Designing a minibinder against creatinine amidohydrolase

The target was bacterial creatinine amidohydrolase.

Target sequence: MLLGEVTMTEFKRLSRRAVLIVPFGTVEAHGTHLPLNTDTLIMREVVKKLVEGRKDLLMAPPIQYGVCTSTAQHPGTIGISTSTLRAIISDIVRNAHSHGIRKIILVSGHGGGLHVSAMKEAAEELVATLDGLRMAAFTIYDVIGKEARDLAETENDSHAGEMETSLMLHLAPRLVNGRSKEEYPSFPRPLVVKDKLKYWPGAVWGNPGKATKEKGERLFNVMVSRLDEVVRAL

Starting binder sequence: RRISARDARRLLRKYREEIGGILFDIPMDRLDDMEADPSLADDTIERLDSFAEAFGKRNPEFKREYERLANR

All structures and binding outcomes here were computed, so each is a prediction rather than a measurement.

1. Modelling placed the binder substitutions Arg30Gln and Phe51Glu far below the starting design, which remained the reference. Arg30, in helix 2, had hydrogen-bonded to the backbone of target Ala233 and Leu234, while Phe51, in helix 3, had rested against target Glu229 and Ala233. The variant could not be placed reliably. A shorter reach at 30 or a negative charge beside Glu229 could have been responsible.

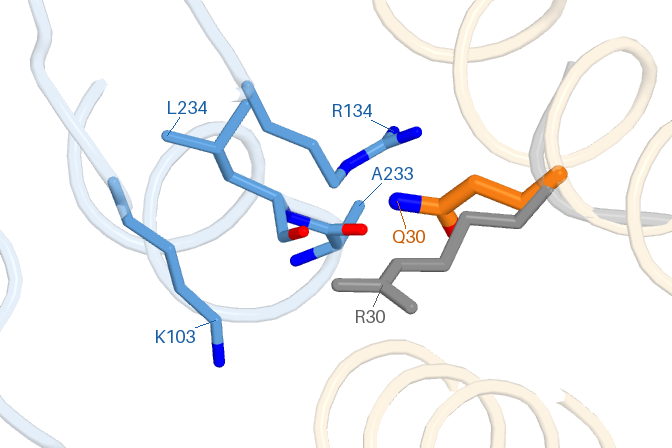
Arg30Gln overlaid on the reference pose, with the old side chain gray, the new one orange, and target Lys103, Arg134, Ala233 and Leu234 blue. Dashes in these pictures mark polar contacts in a single prediction; some don't hold up in repeat predictions, and the text doesn't count them.

2. With Pro27Leu and Asp43Glu in place, the binder was predicted to outperform the reference. In helix 2, Leu27 packed against target Ala233, which proline had only grazed. In helix 3, Glu43 reached target Lys103 for a salt bridge that the shorter aspartate had lacked. Binder Ile26 also gained a backbone hydrogen bond to target Arg134 but lost contact with target Val230. Either substitution could have helped, and both were carried forward.

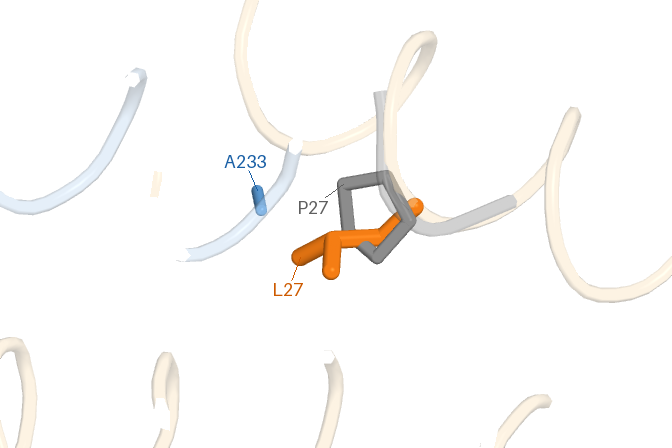
Pro27Leu beside target Ala233.

3. The prediction for Arg47Tyr was a large setback. Arg47, in helix 3, had hydrogen-bonded to the backbone of target Arg232, and with tyrosine no dependable binding pose emerged. Arginine's flexible reach and hydrogen-bond donors apparently mattered more than any repulsion from the target's nearby Lys103.

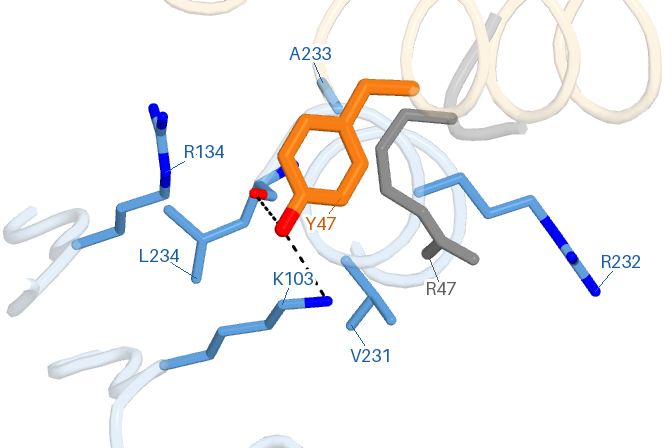
Arg47Tyr with target Lys103, Arg134 and Val231 through Leu234.

4. If tested, Phe55Gln was expected to come out behind the reference. This helix 3 ring had lain against target Glu229, and glutamine hydrogen-bonded to that residue instead. Meanwhile, binder Ala54 lost its packing on Glu229, and binder Arg47 lost its bond to the target backbone. The ring may have helped seat the whole helix.

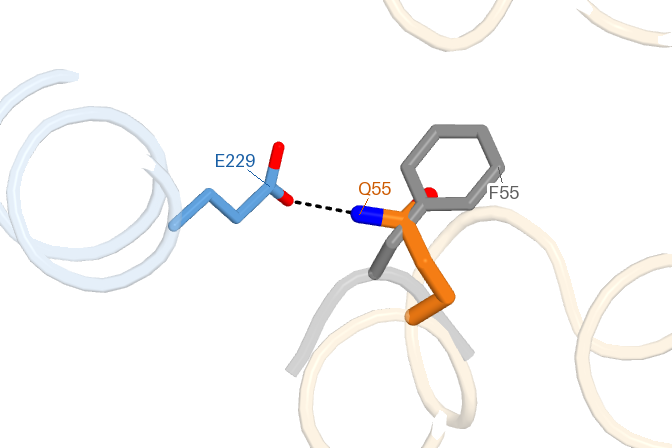
Phe55Gln beside target Glu229.

5. For the variant with Ala54Val and Phe55Leu, predicted binding strength shrank sharply. Valine extended the contacts of position 54 from target Glu229 to Asp228 and Arg232, but Leu55 hardly reached Glu229. Binder Arg47 again lost its bond to the backbone of target Arg232. That echo suggested a cost for removing Phe55, although valine's share could not be separated.

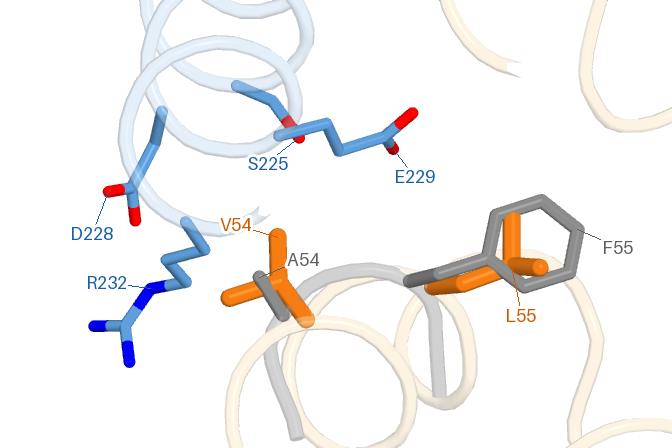
Ala54Val and Phe55Leu with target Ser225, Asp228, Glu229 and Arg232.

6. The calculations put Glu18Asp with Ala54Gln above the reference. Position 18, in helix 1, had no lasting target contact before or after. Where alanine had packed only against target Glu229, Gln54 also lay against Asp228 and Arg232 and hydrogen-bonded to Ser225, though binder Arg58 lost its packing on Glu229. A long, neutral, polar side chain plausibly suited this charged target helix, but it was not tested alone. Both substitutions entered the reference.

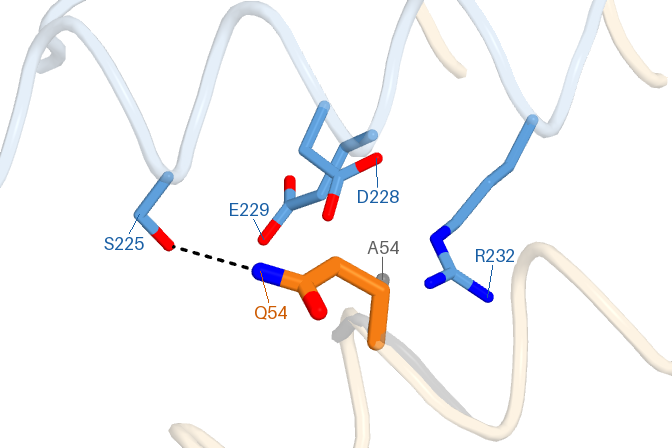
Ala54Gln with target Ser225, Asp228, Glu229 and Arg232.

7. Introducing Leu23Phe and Leu27Phe left the reference as much the better predicted binder. In helix 2, Leu23 had touched target Glu229 and Val230, and Leu27 had touched target Ala233. The variant found no convincing position, perhaps because the two rings were too bulky to fit against the target helix.

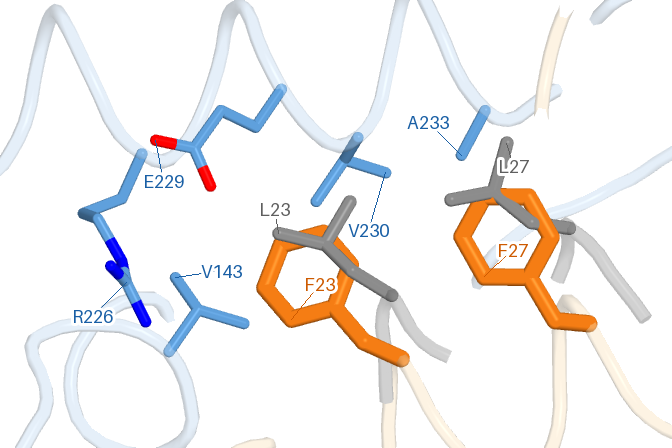
Leu23Phe and Leu27Phe with target Val143, Arg226, Glu229, Val230 and Ala233.

8. Asp29Gln amounted to a neutral change in predicted binding. It removed a salt bridge from helix 2 to target Arg134, while binder Phe51 regained contact with target Ala233. The bridge seemed dispensable, possibly because binder Asp33 also paired with Arg134. The reference kept Asp29.

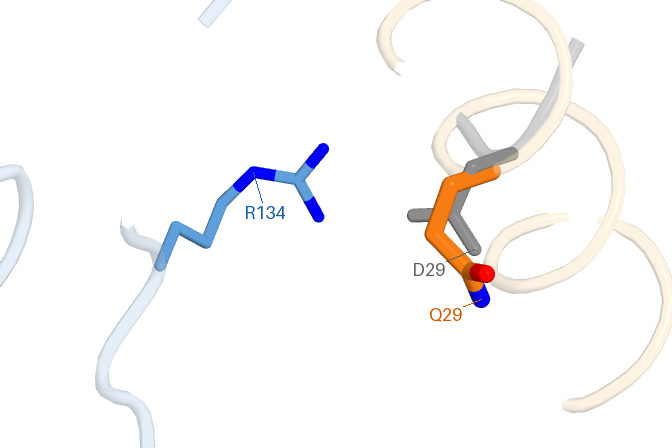
Asp29Gln beside target Arg134.

9. In a test, Ile26Leu with Leu27Met would be expected to finish far behind the reference. Both helix 2 positions still packed against target Ala233, Leu26 added target Val230, and binder Arg58 recovered its packing on target Glu229. These contacts did not explain the drop.

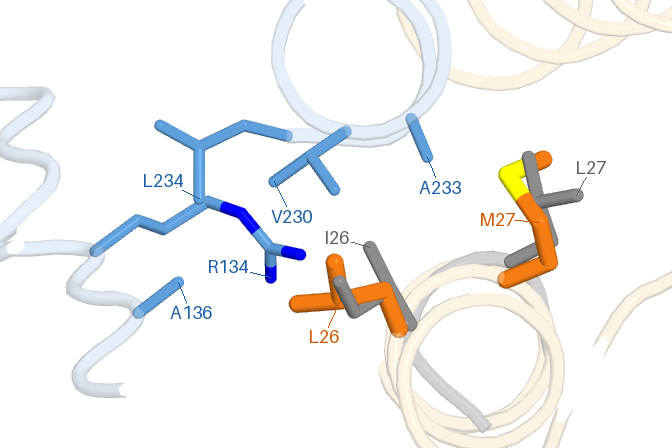
Ile26Leu and Leu27Met with target Arg134, Ala136, Val230, Ala233 and Leu234.

10. With Gln54Lys and Arg58Glu, computed binding strength fell steeply. Lys54 kept glutamine's packing and traded the hydrogen bond to target Ser225 for a salt bridge with target Asp228. Further along helix 3, Arg58 had leaned on target Arg226 and paired with target Glu229, whereas Glu58 held no stable contact. The charge reversal may have cost more than the new bridge could repay.

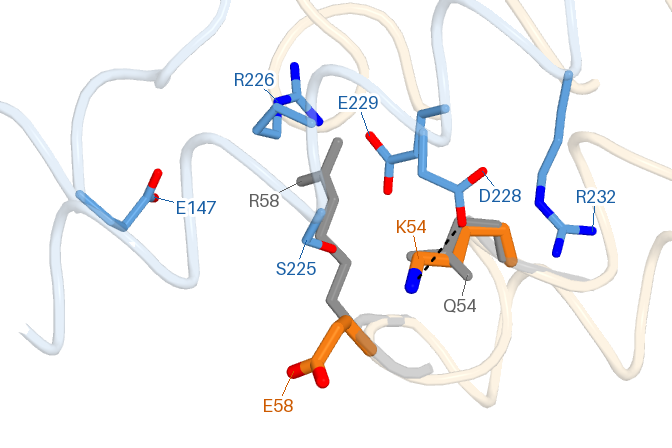
Gln54Lys and Arg58Glu with target Ser225, Arg226, Asp228, Glu229 and Arg232.

11. Modelling ranked Asp29Arg with Phe55Trp far below the reference. Asp29 had paired with target Arg134 and Phe55 had covered target Glu229, but the variant's placement was too uncertain to assign contacts. Since a neutral residue at 29 had been tolerated, the missing bridge alone was an unlikely cause. Repulsion from Arg134 or crowding by tryptophan seemed more plausible.

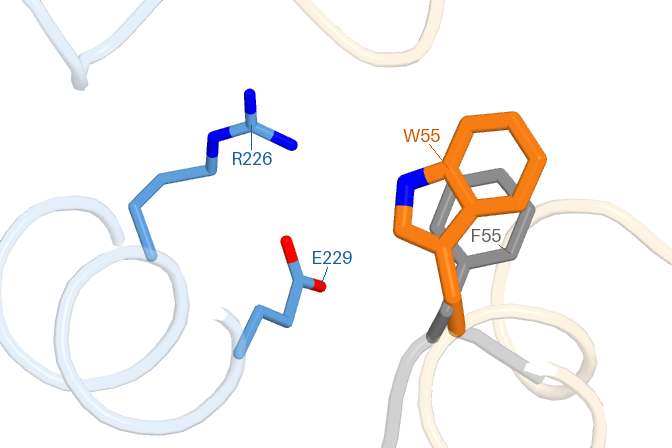
Phe55Trp with target Arg226 and Glu229.

12. With Phe51Met in place, the binder was predicted to match the reference. Methionine packed against target Ala233 where the ring had met target Glu229, and binder Leu23 lost contact with target Val230. A flexible hydrophobic side chain could apparently stand in for the aromatic one, but the reference retained Phe51.

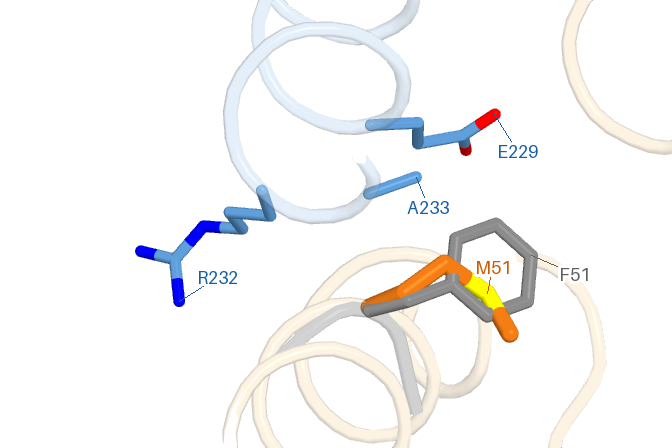
Phe51Met with target Glu229, Arg232 and Ala233.

13. The computed verdict on Leu23Ala was an improvement. Leucine had packed against target Glu229 and Val230, while alanine only brushed Val230 and Ala233. Its binder neighbours gained contacts, however: Ile22 with target Val230, and Ile26 with target Leu234. Trimming one side chain may have let helix 2 settle more snugly. This variant became the reference.

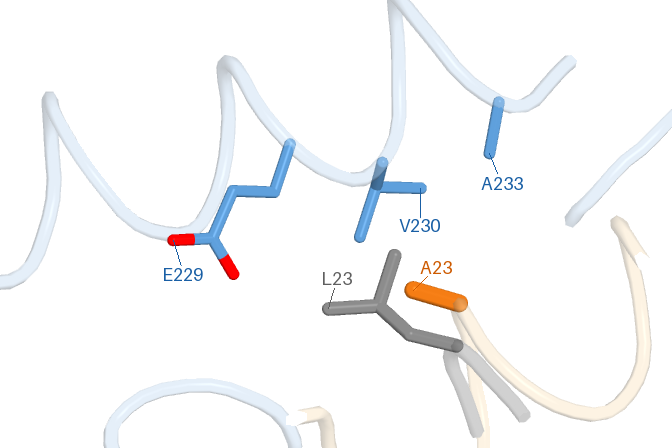
Leu23Ala with target Glu229, Val230 and Ala233.

14. For the variant with Ile22Tyr and Ala23Leu, predicted binding weakened greatly. Tyr22 kept contact with target Phe138, Asp142 and Val143 and added a hydrogen bond to Asp142, but lost Val230. Leu23 returned to target Glu229 and Val230, while binder Ile26 lost target Leu234 and binder Ser50 lost a backbone hydrogen bond to target Arg232. Undoing the previous gain probably contributed, leaving tyrosine's own effect uncertain.

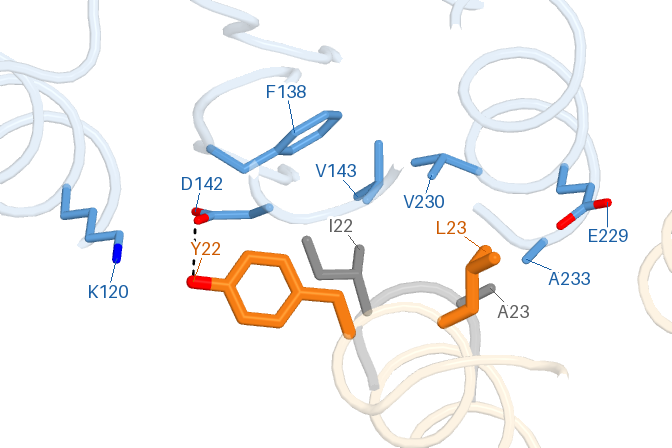
Ile22Tyr and Ala23Leu with target Phe138, Asp142, Val143, Glu229 and Val230.

15. The calculations set Ser50Tyr with Phe51Lys far beneath the reference. In helix 3, Ser50 had nestled against target Arg232 and hydrogen-bonded to it, while Phe51 had rested on target Glu229. No trustworthy pose emerged. Tyrosine may have overfilled serine's space, or lysine may have put a charge where a hydrophobic group fitted better.

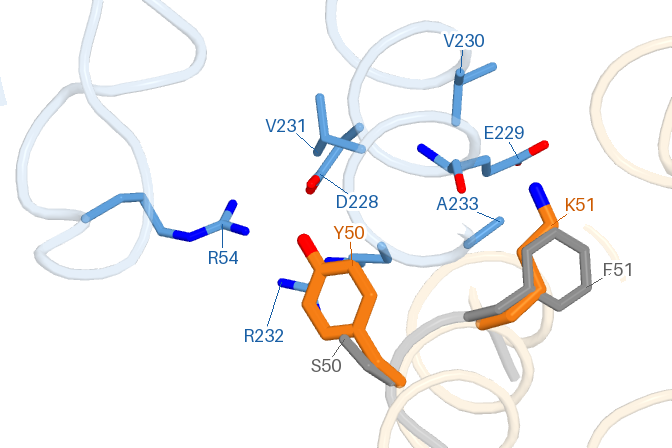
Ser50Tyr and Phe51Lys overlaid on the reference pose, with target Asp228 through Ala233.

16. Making Glu43Arg and Gln54Asn left the reference far ahead in predicted binding. Arg43 lost glutamate's salt bridge to target Lys103 and found no replacement. Asn54, one carbon shorter than glutamine, kept target Arg232 but no longer reached Ser225, Asp228 or Glu229. Binder Ser50 also lost part of its hold on Arg232. Both the reversed charge and the shorter reach could have hurt.

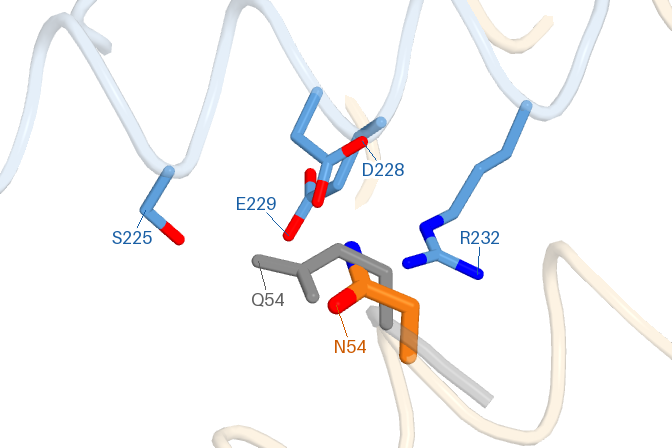
Gln54Asn with target Ser225, Asp228, Glu229 and Arg232.

17. Gly20Tyr and Arg47Gln added up to a major predicted setback. Gly20, in a binder loop, had just grazed target Arg226. Arg47 had hydrogen-bonded to the backbone of target Val231 and Arg232. The variant could not be positioned with confidence. Losing arginine had already proved costly in variant 3, though replacing a flexible glycine could also have strained the loop.

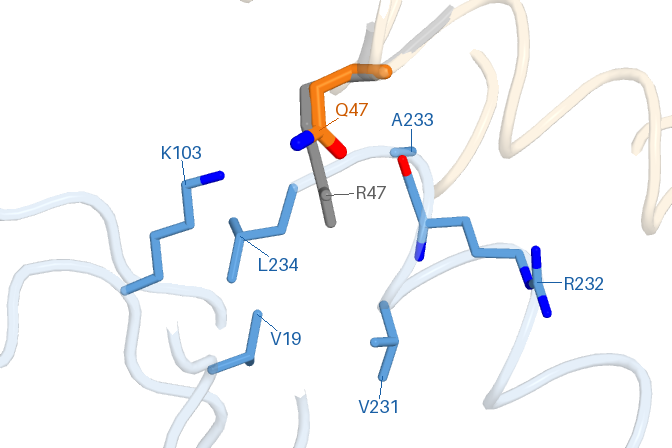
Arg47Gln with target Val19, Lys103 and Val231 through Leu234.

18. If tested, Ala23Lys was expected to trail the reference by a wide margin. Alanine had sat lightly against target Val230 and Ala233, and lysine yielded no reliable pose. A long, charged side chain probably fitted poorly against this close, nonpolar surface.

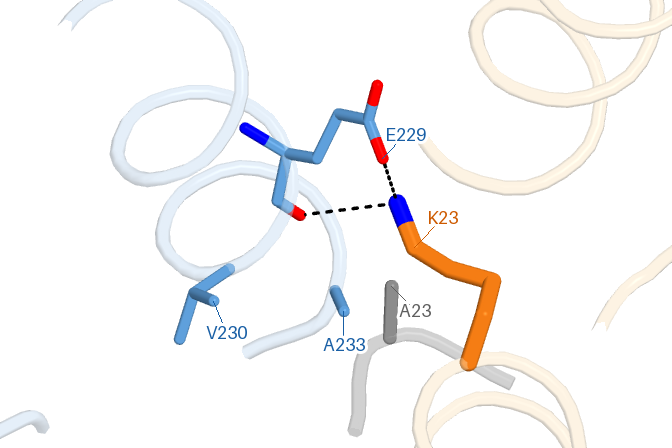
Ala23Lys with target Glu229, Val230 and Ala233.

The best design overall was variant 13, carrying Glu18Asp, Leu23Ala, Pro27Leu, Asp43Glu and Ala54Gln. It was predicted to bind far better than the starting design, with a confidently modelled interface.

Final binder sequence: RRISARDARRLLRKYREDIGGIAFDILMDRLDDMEADPSLADETIERLDSFAEQFGKRNPEFKREYERLANR

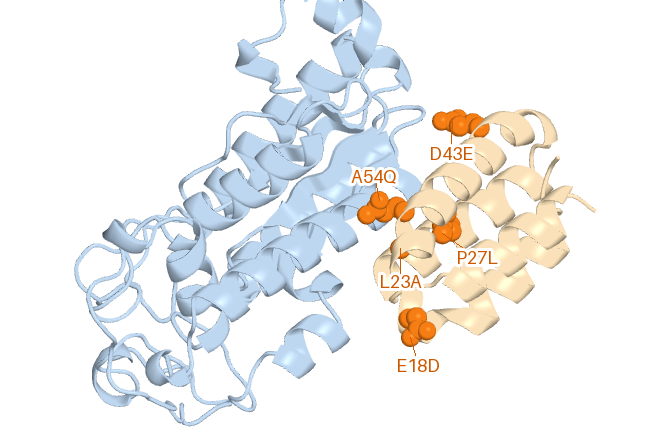
The final complex, with the target pale blue, the binder pale orange and the side chains changed from the start as orange spheres.

The predictions favored two binder helices lying against the target's last helix, around Ser225 to Ala233. On binder helix 2, that meant hydrophobic side chains around a small Ala23: Ile22 against target Phe138, Val143 and Val230, and Ile26 and Leu27 against target Ala233. Binder Arg30 and Arg47 supplied hydrogen bonds to the backbone at the end of the target chain.

On binder helix 3, the favored pattern was a small, polar Ser50 beside target Arg232, phenylalanine or methionine at 51, and a long, polar Gln54 reaching target Ser225, with Phe55 and Arg58 meeting target Glu229. The binder's acidic Asp33, Glu43, Glu46 and Glu53 paired with target Arg134, Lys103, Arg17 and Arg232, respectively, while the bridge from Asp29 appeared optional.

Single substitutions argued most directly against a large or charged residue at binder position 23, tyrosine at 47 and glutamine at 55. With less certainty, since the substitutions came in pairs, the predictions also disfavored charge at 51, charge reversals at 29, 43 and 58, losing Arg30, reshaping the side chains at 26 and 27, and adding bulky rings to the interface.